Interviewer: Which part of the target does this binder cover? I have OhrA from Bacillales, an organic hydroperoxide resistance protein, and an 89-residue minibinder.
Target: MSDILYTSTVTAVGGRERKVQSSDGVINLETVLPGSQREESEKATNPEQLFAAAYAACFDSALQIVASKEQVKFDSEVTANVGISEEDEGYRLAIHLQVKGNNIEKSQLEDFVQKANQIWPYSEEKRANMDFTIEVQ
Starting design: GDDDDDIEALVAMFAALDAVAQQLLQRPNLSEEAKQALQELHDEFLREFDEFLKEYGEDYDDEEEAFFQRLFEFFERFFDFLEEIVLGS

The predicted pose of the binder on its target:
């Protein structure tokens, strides 16, 4: 088992109008600088959460496209945990995905996850330079 | 049916990436070179996605795999840029 810990520290330091908004307004989140202390009631994000949100959304889309091509419908849930680990030569990204499915056999979900992972979003060479793991639940 | 589910998934992905790009363009810690690179990438993303939606909804269903491959390659470049931002911050 690796000693690497996933951490995403959400912190708030007085900043002005820090937000994430989509062009259509669907996403409208406040952001905070890393390293600040946050109360749970403060709804703000940071670059690590933004990476995790983008990654989870993209992986879920790839998973559904793989399933659609095999004419399988199921309800998916992808959770991405993103952190930074320190190695001998510097820092690298640490990504852990958790994938759940309803109305699908686990073995079939594992097959779809493997196929989605082959096409999205990083090549195997790029992922080899990350601490990357996927857990099918 | 099936095409609608794929389009909804792609729109959700687009919205998430667009929001991330817009937030990053507003960060004061990005160099002018990084801001320009992100702006150019974001502009290219908007063009590619608009063209993809037109092609996906027309008579090009047989080329769906090629469309996804092109889009996935663009998103990989976007995630490479995001990674640089995360690790450089």
């Amino acid at each position: 088992m690796s000693d690497i810990l996933y951490t995403s520290t959400v912190t708030a330091v007085g900043g002005r109008e820090r937000k994430v908004q989509s062009s259509d307004g669907v996403i409208n989140l406040e952001t905070v600088l890393p390293g600040s202390q946050r109360e749970e009631s403060e709804k703000a994000t940071n670059p690590e959460q933004l990476f995790a949100a983008a990654y989870a959304a993209c992986f879920d889309s790839a998973l559904q496209i793989v399933a659609s091509k095999e004419q399988v419908k199921f309800d998916s849930e992808v959770t991405a945990n993103v952190g930074i680990s320190e190695e001998d030569e510097g820092y690298r990204l640490a990504i852990h995905l958790q994938v759940k499915g309803n109305n699908i056999e686990k073995s079939q979900l594992e097959d779809f996850v493997q196929k989605a992972n082959q096409i999205w979003p990083y090549s195997e060479e790029k992922r080899a330079n990350m601490d990357f793991t996927i857990e099918v639940q | 049916g099936d095409d609608d589910d794929d389009i909804e998934a792609l729109v959700a992905m687009f919205a998430a990436l667009d929001a991330v790009a817009q937030q990053l363009l507003q960060r004061p810690n990005l160099s002018e070179e990084a801001k320009q690179a992100l702006q150019e990438l974001h502009d290219e993303f908007l063009r590619e996605f608009d063209e993809f939606l037109k092609e996906y909804g027309e008579d090009y269903d047989d080329e769906e795999e090629a469309f996804f491959q092109r889009l996935f390659e663009f998103f990989e470049r976007f995630f490479d840029f995001l990674e640089e931002i995360v690790l450089g911050s």

Designer: Mostly a greasy, helical surface. F51, A54 and C58 lie at its centre, with W120 and Y122 on a nearby loop. Lysines K69, K73 and K126 add positive charge around it, and I84 and L93 offer a strand surface. The binder covers this with its first and third helices. Structures and outcomes alike come from a prediction model's scoring of the interface, and no experiment has confirmed them.

Interviewer: Start on the first helix, with A16M. What does A16 do?

Designer: It is a small residue lying close to the target's I27 and A57, with only slight contact. With the swap, computed binding goes down, and the starting design stays the reference. The model finds no placement it trusts, so there are no new contacts to read. Methionine is much larger than alanine, and the likely problem is room.

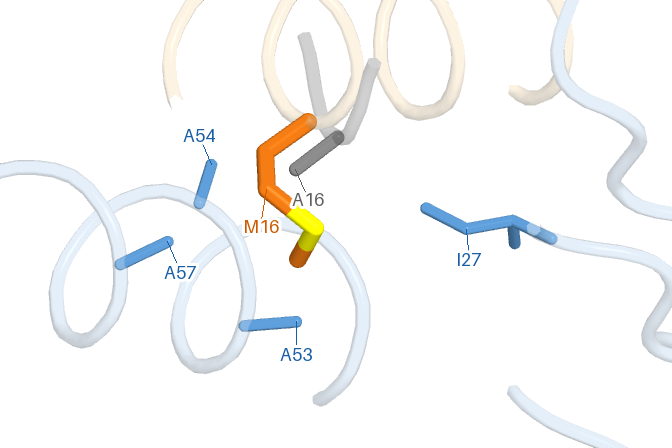
A16M laid onto the reference's pose, with the old side chain gray, the new one orange and the target's I27, A53, A54 and A57 blue. Only one of the repeated predictions is pictured each time, with dashes for its possible hydrogen bonds; some don't hold up in repeat predictions, and the text doesn't count them.

Interviewer: Further along that helix, Q23D?

Designer: Q23 packs against the target's V20, T31 and L50 and hydrogen-bonds to T31. The mutant scores below the reference, which is kept. Its predicted position is too uncertain to show what D23 touches. Aspartate is shorter, so it may reach these residues less well.

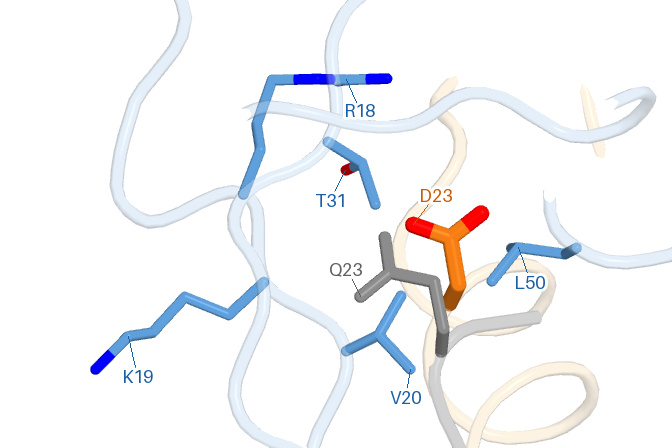
Q23D laid onto the reference's pose, near the target's V20, T31 and L50.

Interviewer: Now four swaps on the third helix: F72L/F75D/F79R/E83A.

Designer: F72 packs on I119 and W120, and F75 on W120. F79 fills the middle, against F51, A54, Y55, C58 and Y122, while its backbone hydrogen-bonds to Y122. E83 packs on L93 and forms a salt bridge with K126. Together the swaps are expected to hurt, so the reference stands. No reliable pose emerges. Putting charge at 75 and 79, among greasy residues, is a plausible cause, but the four effects can't be separated.

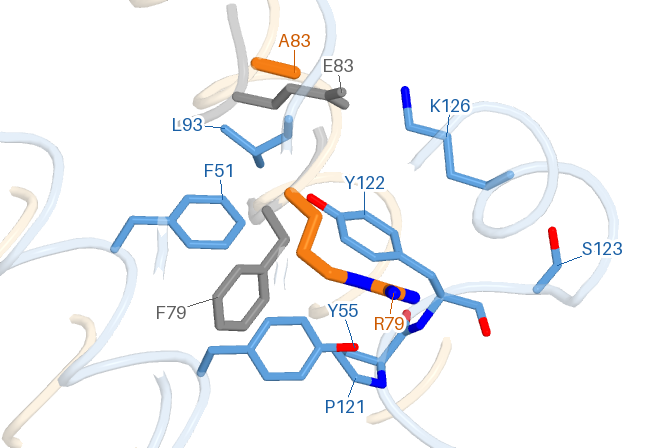
F79R and E83A laid onto the reference's pose, near the target's F51, Y55, Y122 and K126.

Interviewer: And M13A/A16F/F72W/V86F, across both helices?

Designer: M13 packs on C58 and S61, A16 sits near I27 and A57, and F72 covers I119 and W120. V86 nestles among P47, E48, F51, I84 and L93. This mutant is predicted to bind more weakly, and the reference is unchanged. Again the model commits to no placement. One swap shrinks a side chain and three enlarge one, so the fit may suffer in several places, with no way to say which matters most.

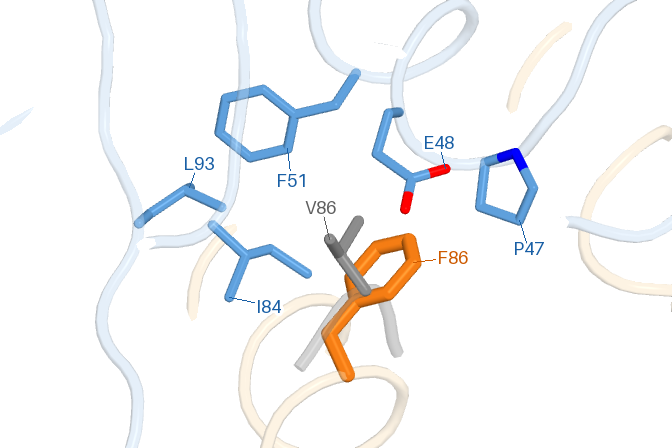
V86F laid onto the reference's pose, near the target's P47, E48, F51, I84 and L93.

Interviewer: Take E83A alone, then.

Designer: That isolates the residue that packs on L93 and pairs with K126. Computed binding goes down, and the reference remains. The new pose can't be trusted in detail, but alanine has no charge to offer K126, and losing that salt bridge is the likely cost.

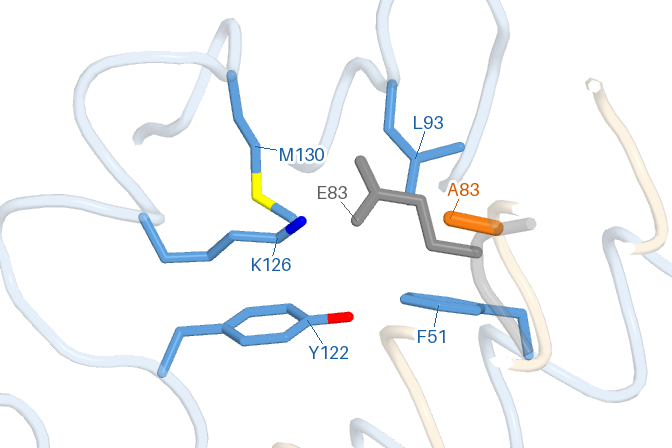
E83A laid onto the reference's pose, near the target's L93, Y122 and K126.

Interviewer: What about D6E/Q23G/E83T/L87F?

Designer: D6 only grazes I65 and S68. Q23 has its contacts with V20, T31 and L50, E83 its salt bridge with K126, and L87 packs on R92 and L93. The combination is expected to reduce affinity, so it isn't carried forward. With no dependable pose, the blame stays shared. Glycine gives up the side chain at 23 and threonine the charge at 83, and either could contribute.

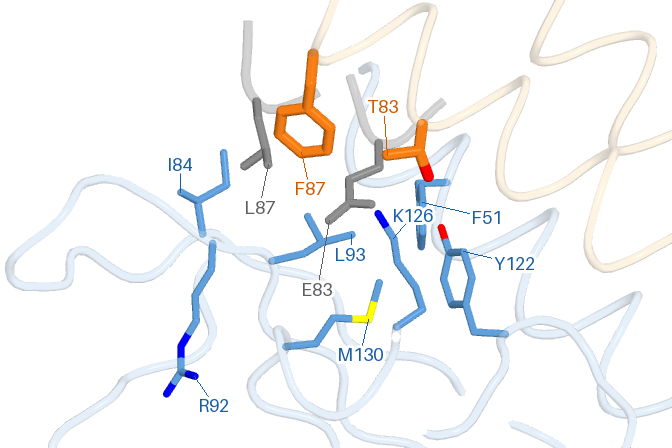
L87F and E83T laid onto the reference's pose, near the target's I84, R92, L93 and K126.

Interviewer: F79V, on its own?

Designer: F79 is the ring packed among F51, A54, Y55, C58 and Y122. The valine mutant scores below the reference, which stays put. Its placement is unclear. Valine is greasy but much smaller, so it probably fills less of this space.

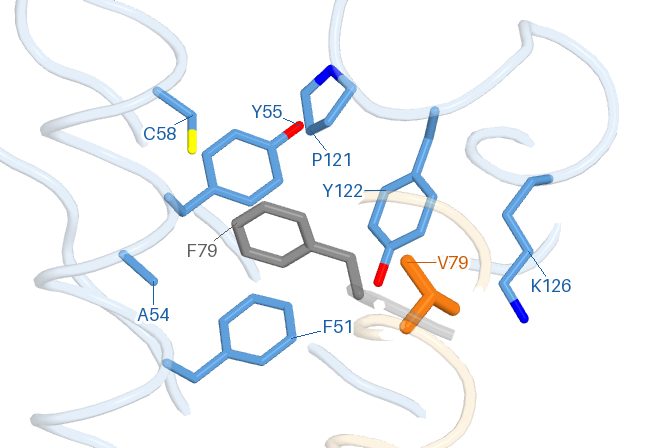
F79V laid onto the reference's pose, near the target's F51, A54, Y55, C58 and Y122.

Interviewer: Back to the first helix with A9E/L10F/L17A/D18N.

Designer: A9 packs on S61, and its backbone hydrogen-bonds there too. L10 packs on I65 and L17 on A54 and C58, while D18 has no steady contact. The four swaps together are predicted to bind more weakly, and the reference holds. The model can't place the mutant confidently. L17A removes greasy bulk and A9E brings charge close to the target, so either may hurt, but neither is tested alone.

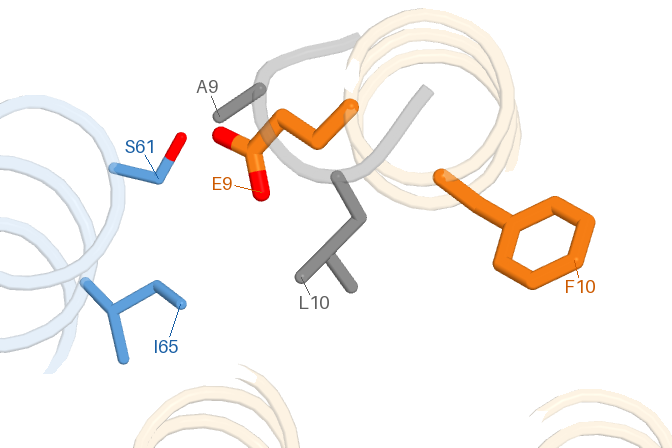
A9E and L10F laid onto the reference's pose, near the target's S61 and I65.

Interviewer: F75L, by itself?

Designer: F75 packs on W120. Computed binding goes up by a large margin, and F75L becomes the new reference. L75 still packs on W120, the whole pose shifts, and F68 now reaches W120 as well. Leucine stays greasy but is less bulky, which may let the helix settle better.

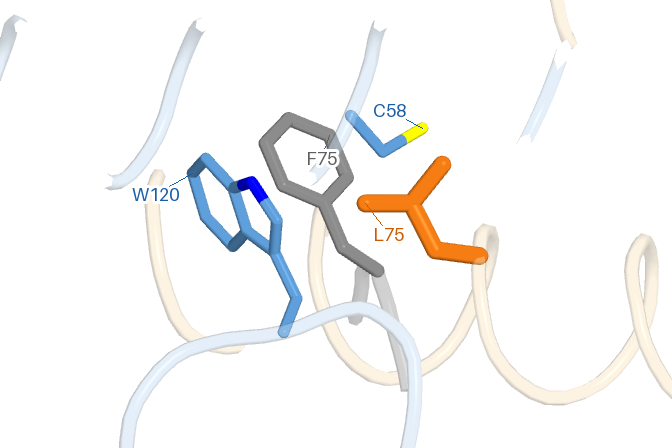
F75L, near the target's C58 and W120.

Interviewer: With L75 in place, what does I85V do?

Designer: I85 packs on P47. The swap leaves the computed score about level, so the reference doesn't change. V85 keeps the P47 contact, and a backbone-to-backbone hydrogen bond appears between G1 and S68. Valine is only slightly smaller than isoleucine, which fits so small an effect.

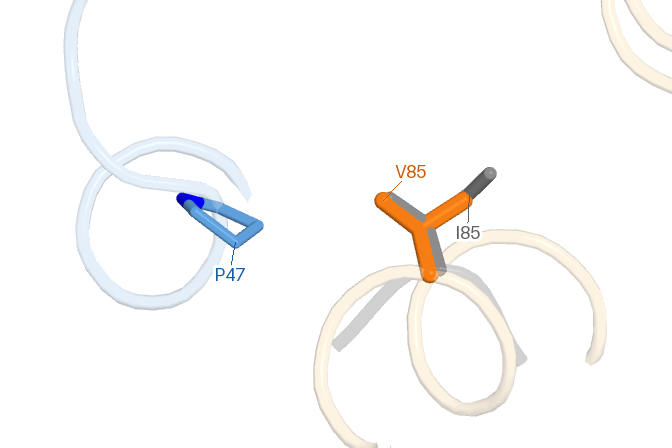
I85V, near the target's P47.

Interviewer: L87F, now alone?

Designer: In this reference L87 packs on I84, Y91, R92 and L93. The mutant scores far below it and is dropped. F87 is still listed against the same four residues, yet the pose is different, so local contacts don't explain the drop. The larger ring may not fit without moving the binder.

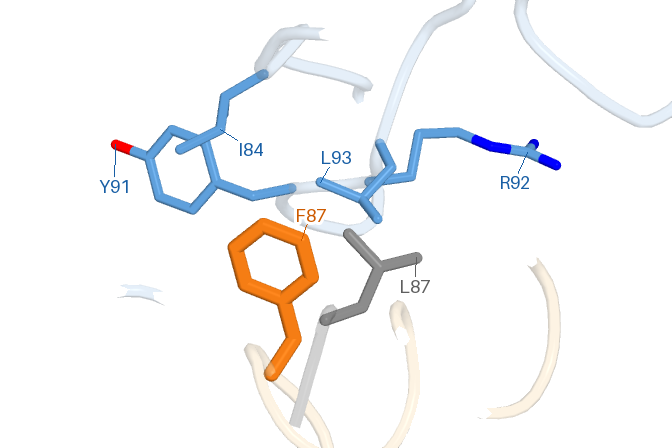
L87F, near the target's I84, Y91, R92 and L93.

Interviewer: Next, L10F/A19N/F68Y/E83R.

Designer: L10 packs on I65 and W120, A19 on L29 and R38, and F68 on W120. E83 packs on L93 and pairs with K126. The set is expected to hurt badly, and the reference is retained. No pose is firm enough to read. E83R would set positive charge near K126, a likely source of repulsion, though the other three swaps may share the blame.

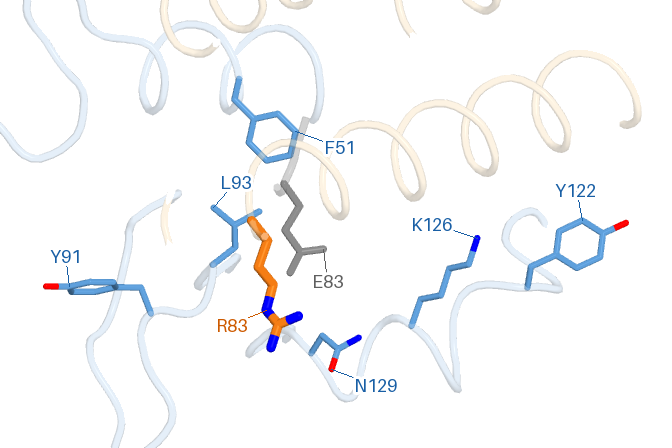
E83R, near the target's L93, Y122 and K126.

Interviewer: D2L/F14L/L82F/S89D?

Designer: D2 hydrogen-bonds to S68 through its backbone, F14 lies near P34, L82 packs on F51, and S89 lies near P47. Computed binding falls a long way, leaving the reference as it was. The prediction gives no clear placement. L82F adds bulk beside F51, which may be too much, but the set doesn't isolate it.

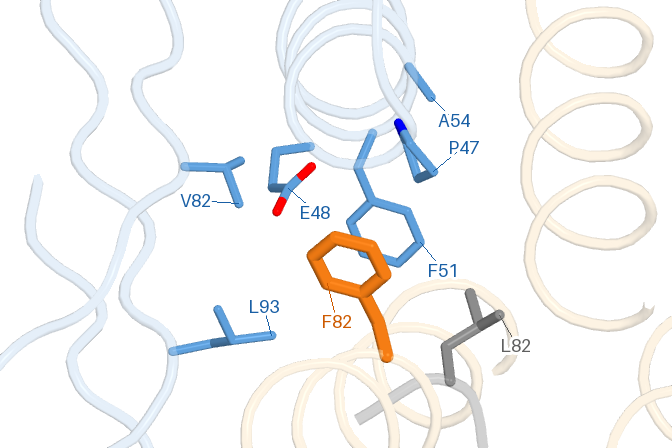
L82F, near the target's P47, F51, A54 and L93.

Interviewer: And D2A/D5Q/D6E/A12N, near the start of the binder?

Designer: D2 makes that backbone bond to S68, D5 a salt bridge with K73, and D6 a hydrogen bond to S68. A12 packs on R18. This mutant is predicted to bind more tightly, a plain gain, and all four swaps join the reference. Q5 gives up K73 but packs on S68 and hydrogen-bonds to Q64 and the backbone of V72. E6 forms a salt bridge with K69, N12 stays against R18, and A2 touches nothing steadily. F72 also loses I119. The new polar contacts may outweigh the losses, but the swaps can't be ranked.

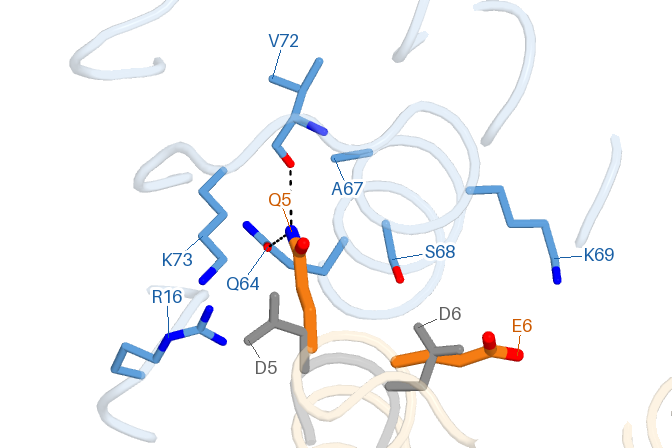
D5Q and D6E, near the target's Q64, S68, K69, V72 and K73.

Interviewer: Q23 again, this time Q23K.

Designer: Q23 now packs on L50 only. The mutant scores about even with the reference, which is kept. K23 still packs on L50, and D18 gains contacts with P34, R38 and the backbone of G35. Lysine is long enough to keep touching L50, but the extra contacts bring no clear benefit.

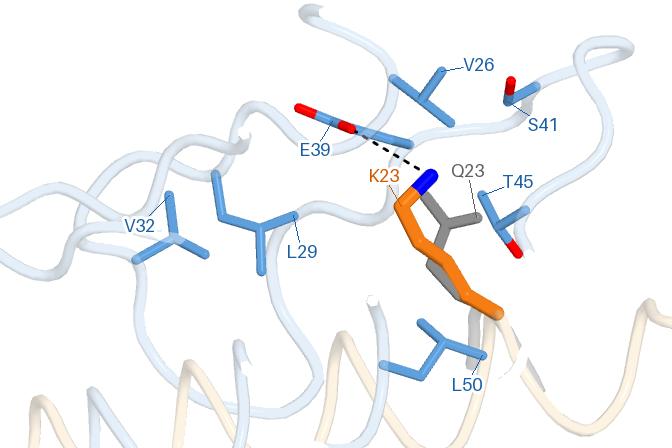
Q23K, near the target's L29, S41, T45 and L50.

Interviewer: D3S/A15Y/L82Y/V86I?

Designer: D3 lies near S68 and A15 touches nothing steadily. L82 packs on F51, and V86 on P47, E48, F51, I84 and L93. The group is expected to reduce affinity sharply, so the reference stays. The binder takes a different pose: Y15 lands on S8 and V10, Y82 on P47 and F51, and I86 on P34. Two bulky tyrosines may drive that move, though the set can't prove it.

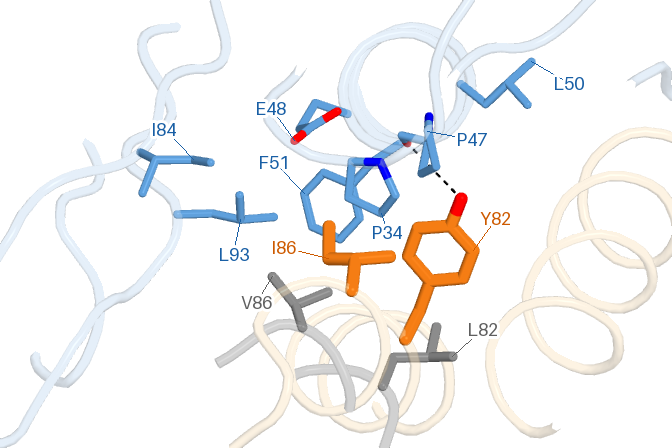
L82Y and V86I, near the target's P34, P47, F51, I84 and L93.

Interviewer: And Q22R/Q23K/E83T/V86I?

Designer: Q22 has no steady contact, Q23 packs on L50, E83 pairs with K126 and packs on L93, and V86 sits in its greasy cluster. There is essentially no change in computed binding, and the reference stands. I86 keeps all of V86's contacts. T83 keeps L93 and swaps the salt bridge for a hydrogen bond to Y122. K23 packs on T45 and L50 and bonds to the backbone of S41, while R22 sits near the like-charged R38. Gains and losses may simply cancel.

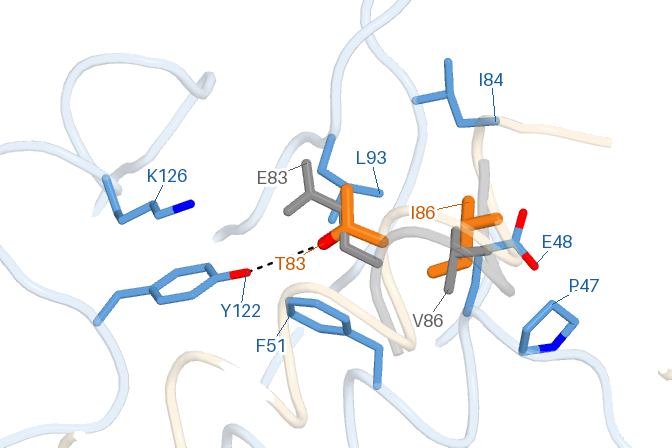
V86I and E83T, near the target's P47, F51, I84, L93, Y122 and K126.

Interviewer: So which design comes out on top?

Designer: The reference carrying D2A/D5Q/D6E/A12N and F75L, which scores far above the starting design.
Final design: GADDQEIEALVNMFAALDAVAQQLLQRPNLSEEAKQALQELHDEFLREFDEFLKEYGEDYDDEEEAFFQRLFEFLERFFDFLEEIVLGS

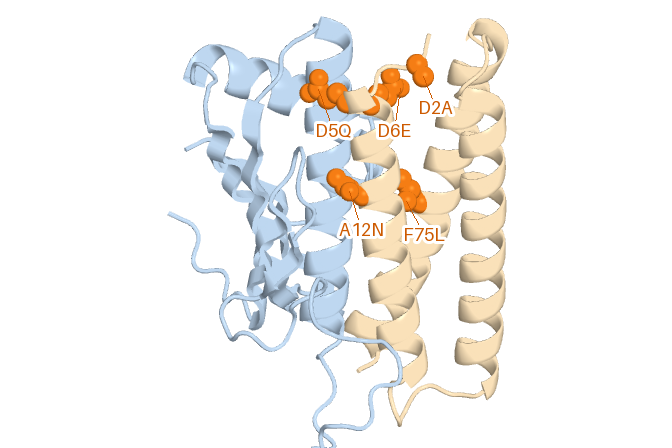
The whole final complex, with the target pale blue, the binder pale orange and the side chains that differ from the start as orange spheres.

Interviewer: What does this target want from a binder?

Designer: The predictions favor a greasy third helix of well-chosen size. F79 fills the centre, and cutting it to valine hurts. At 75, leucine against W120 beats phenylalanine. Leucine is also the better choice at 87, where phenylalanine costs a lot. L82 and V86 pack around F51. Larger rings there appear only in losing groups, so caution is sensible but unproven, and isoleucine at 86 is tolerated in one level group.

On the first helix, L10, M13 and L17 supply greasy contact, and A16 is best left small. Position 23 accepts glutamine or lysine, while the shorter aspartate does worse.

Charge belongs at the rim. E83 suits K126, and alanine there hurts. Threonine gives a level result in one group and a worse one in another. E6 facing K69 and Q5 near Q64 and V72 belong to a winning set, though their separate shares are unknown. What to avoid is oversized side chains in tight places, undersized ones at the centre and, more tentatively, charge among the greasy residues or positive charge facing K126.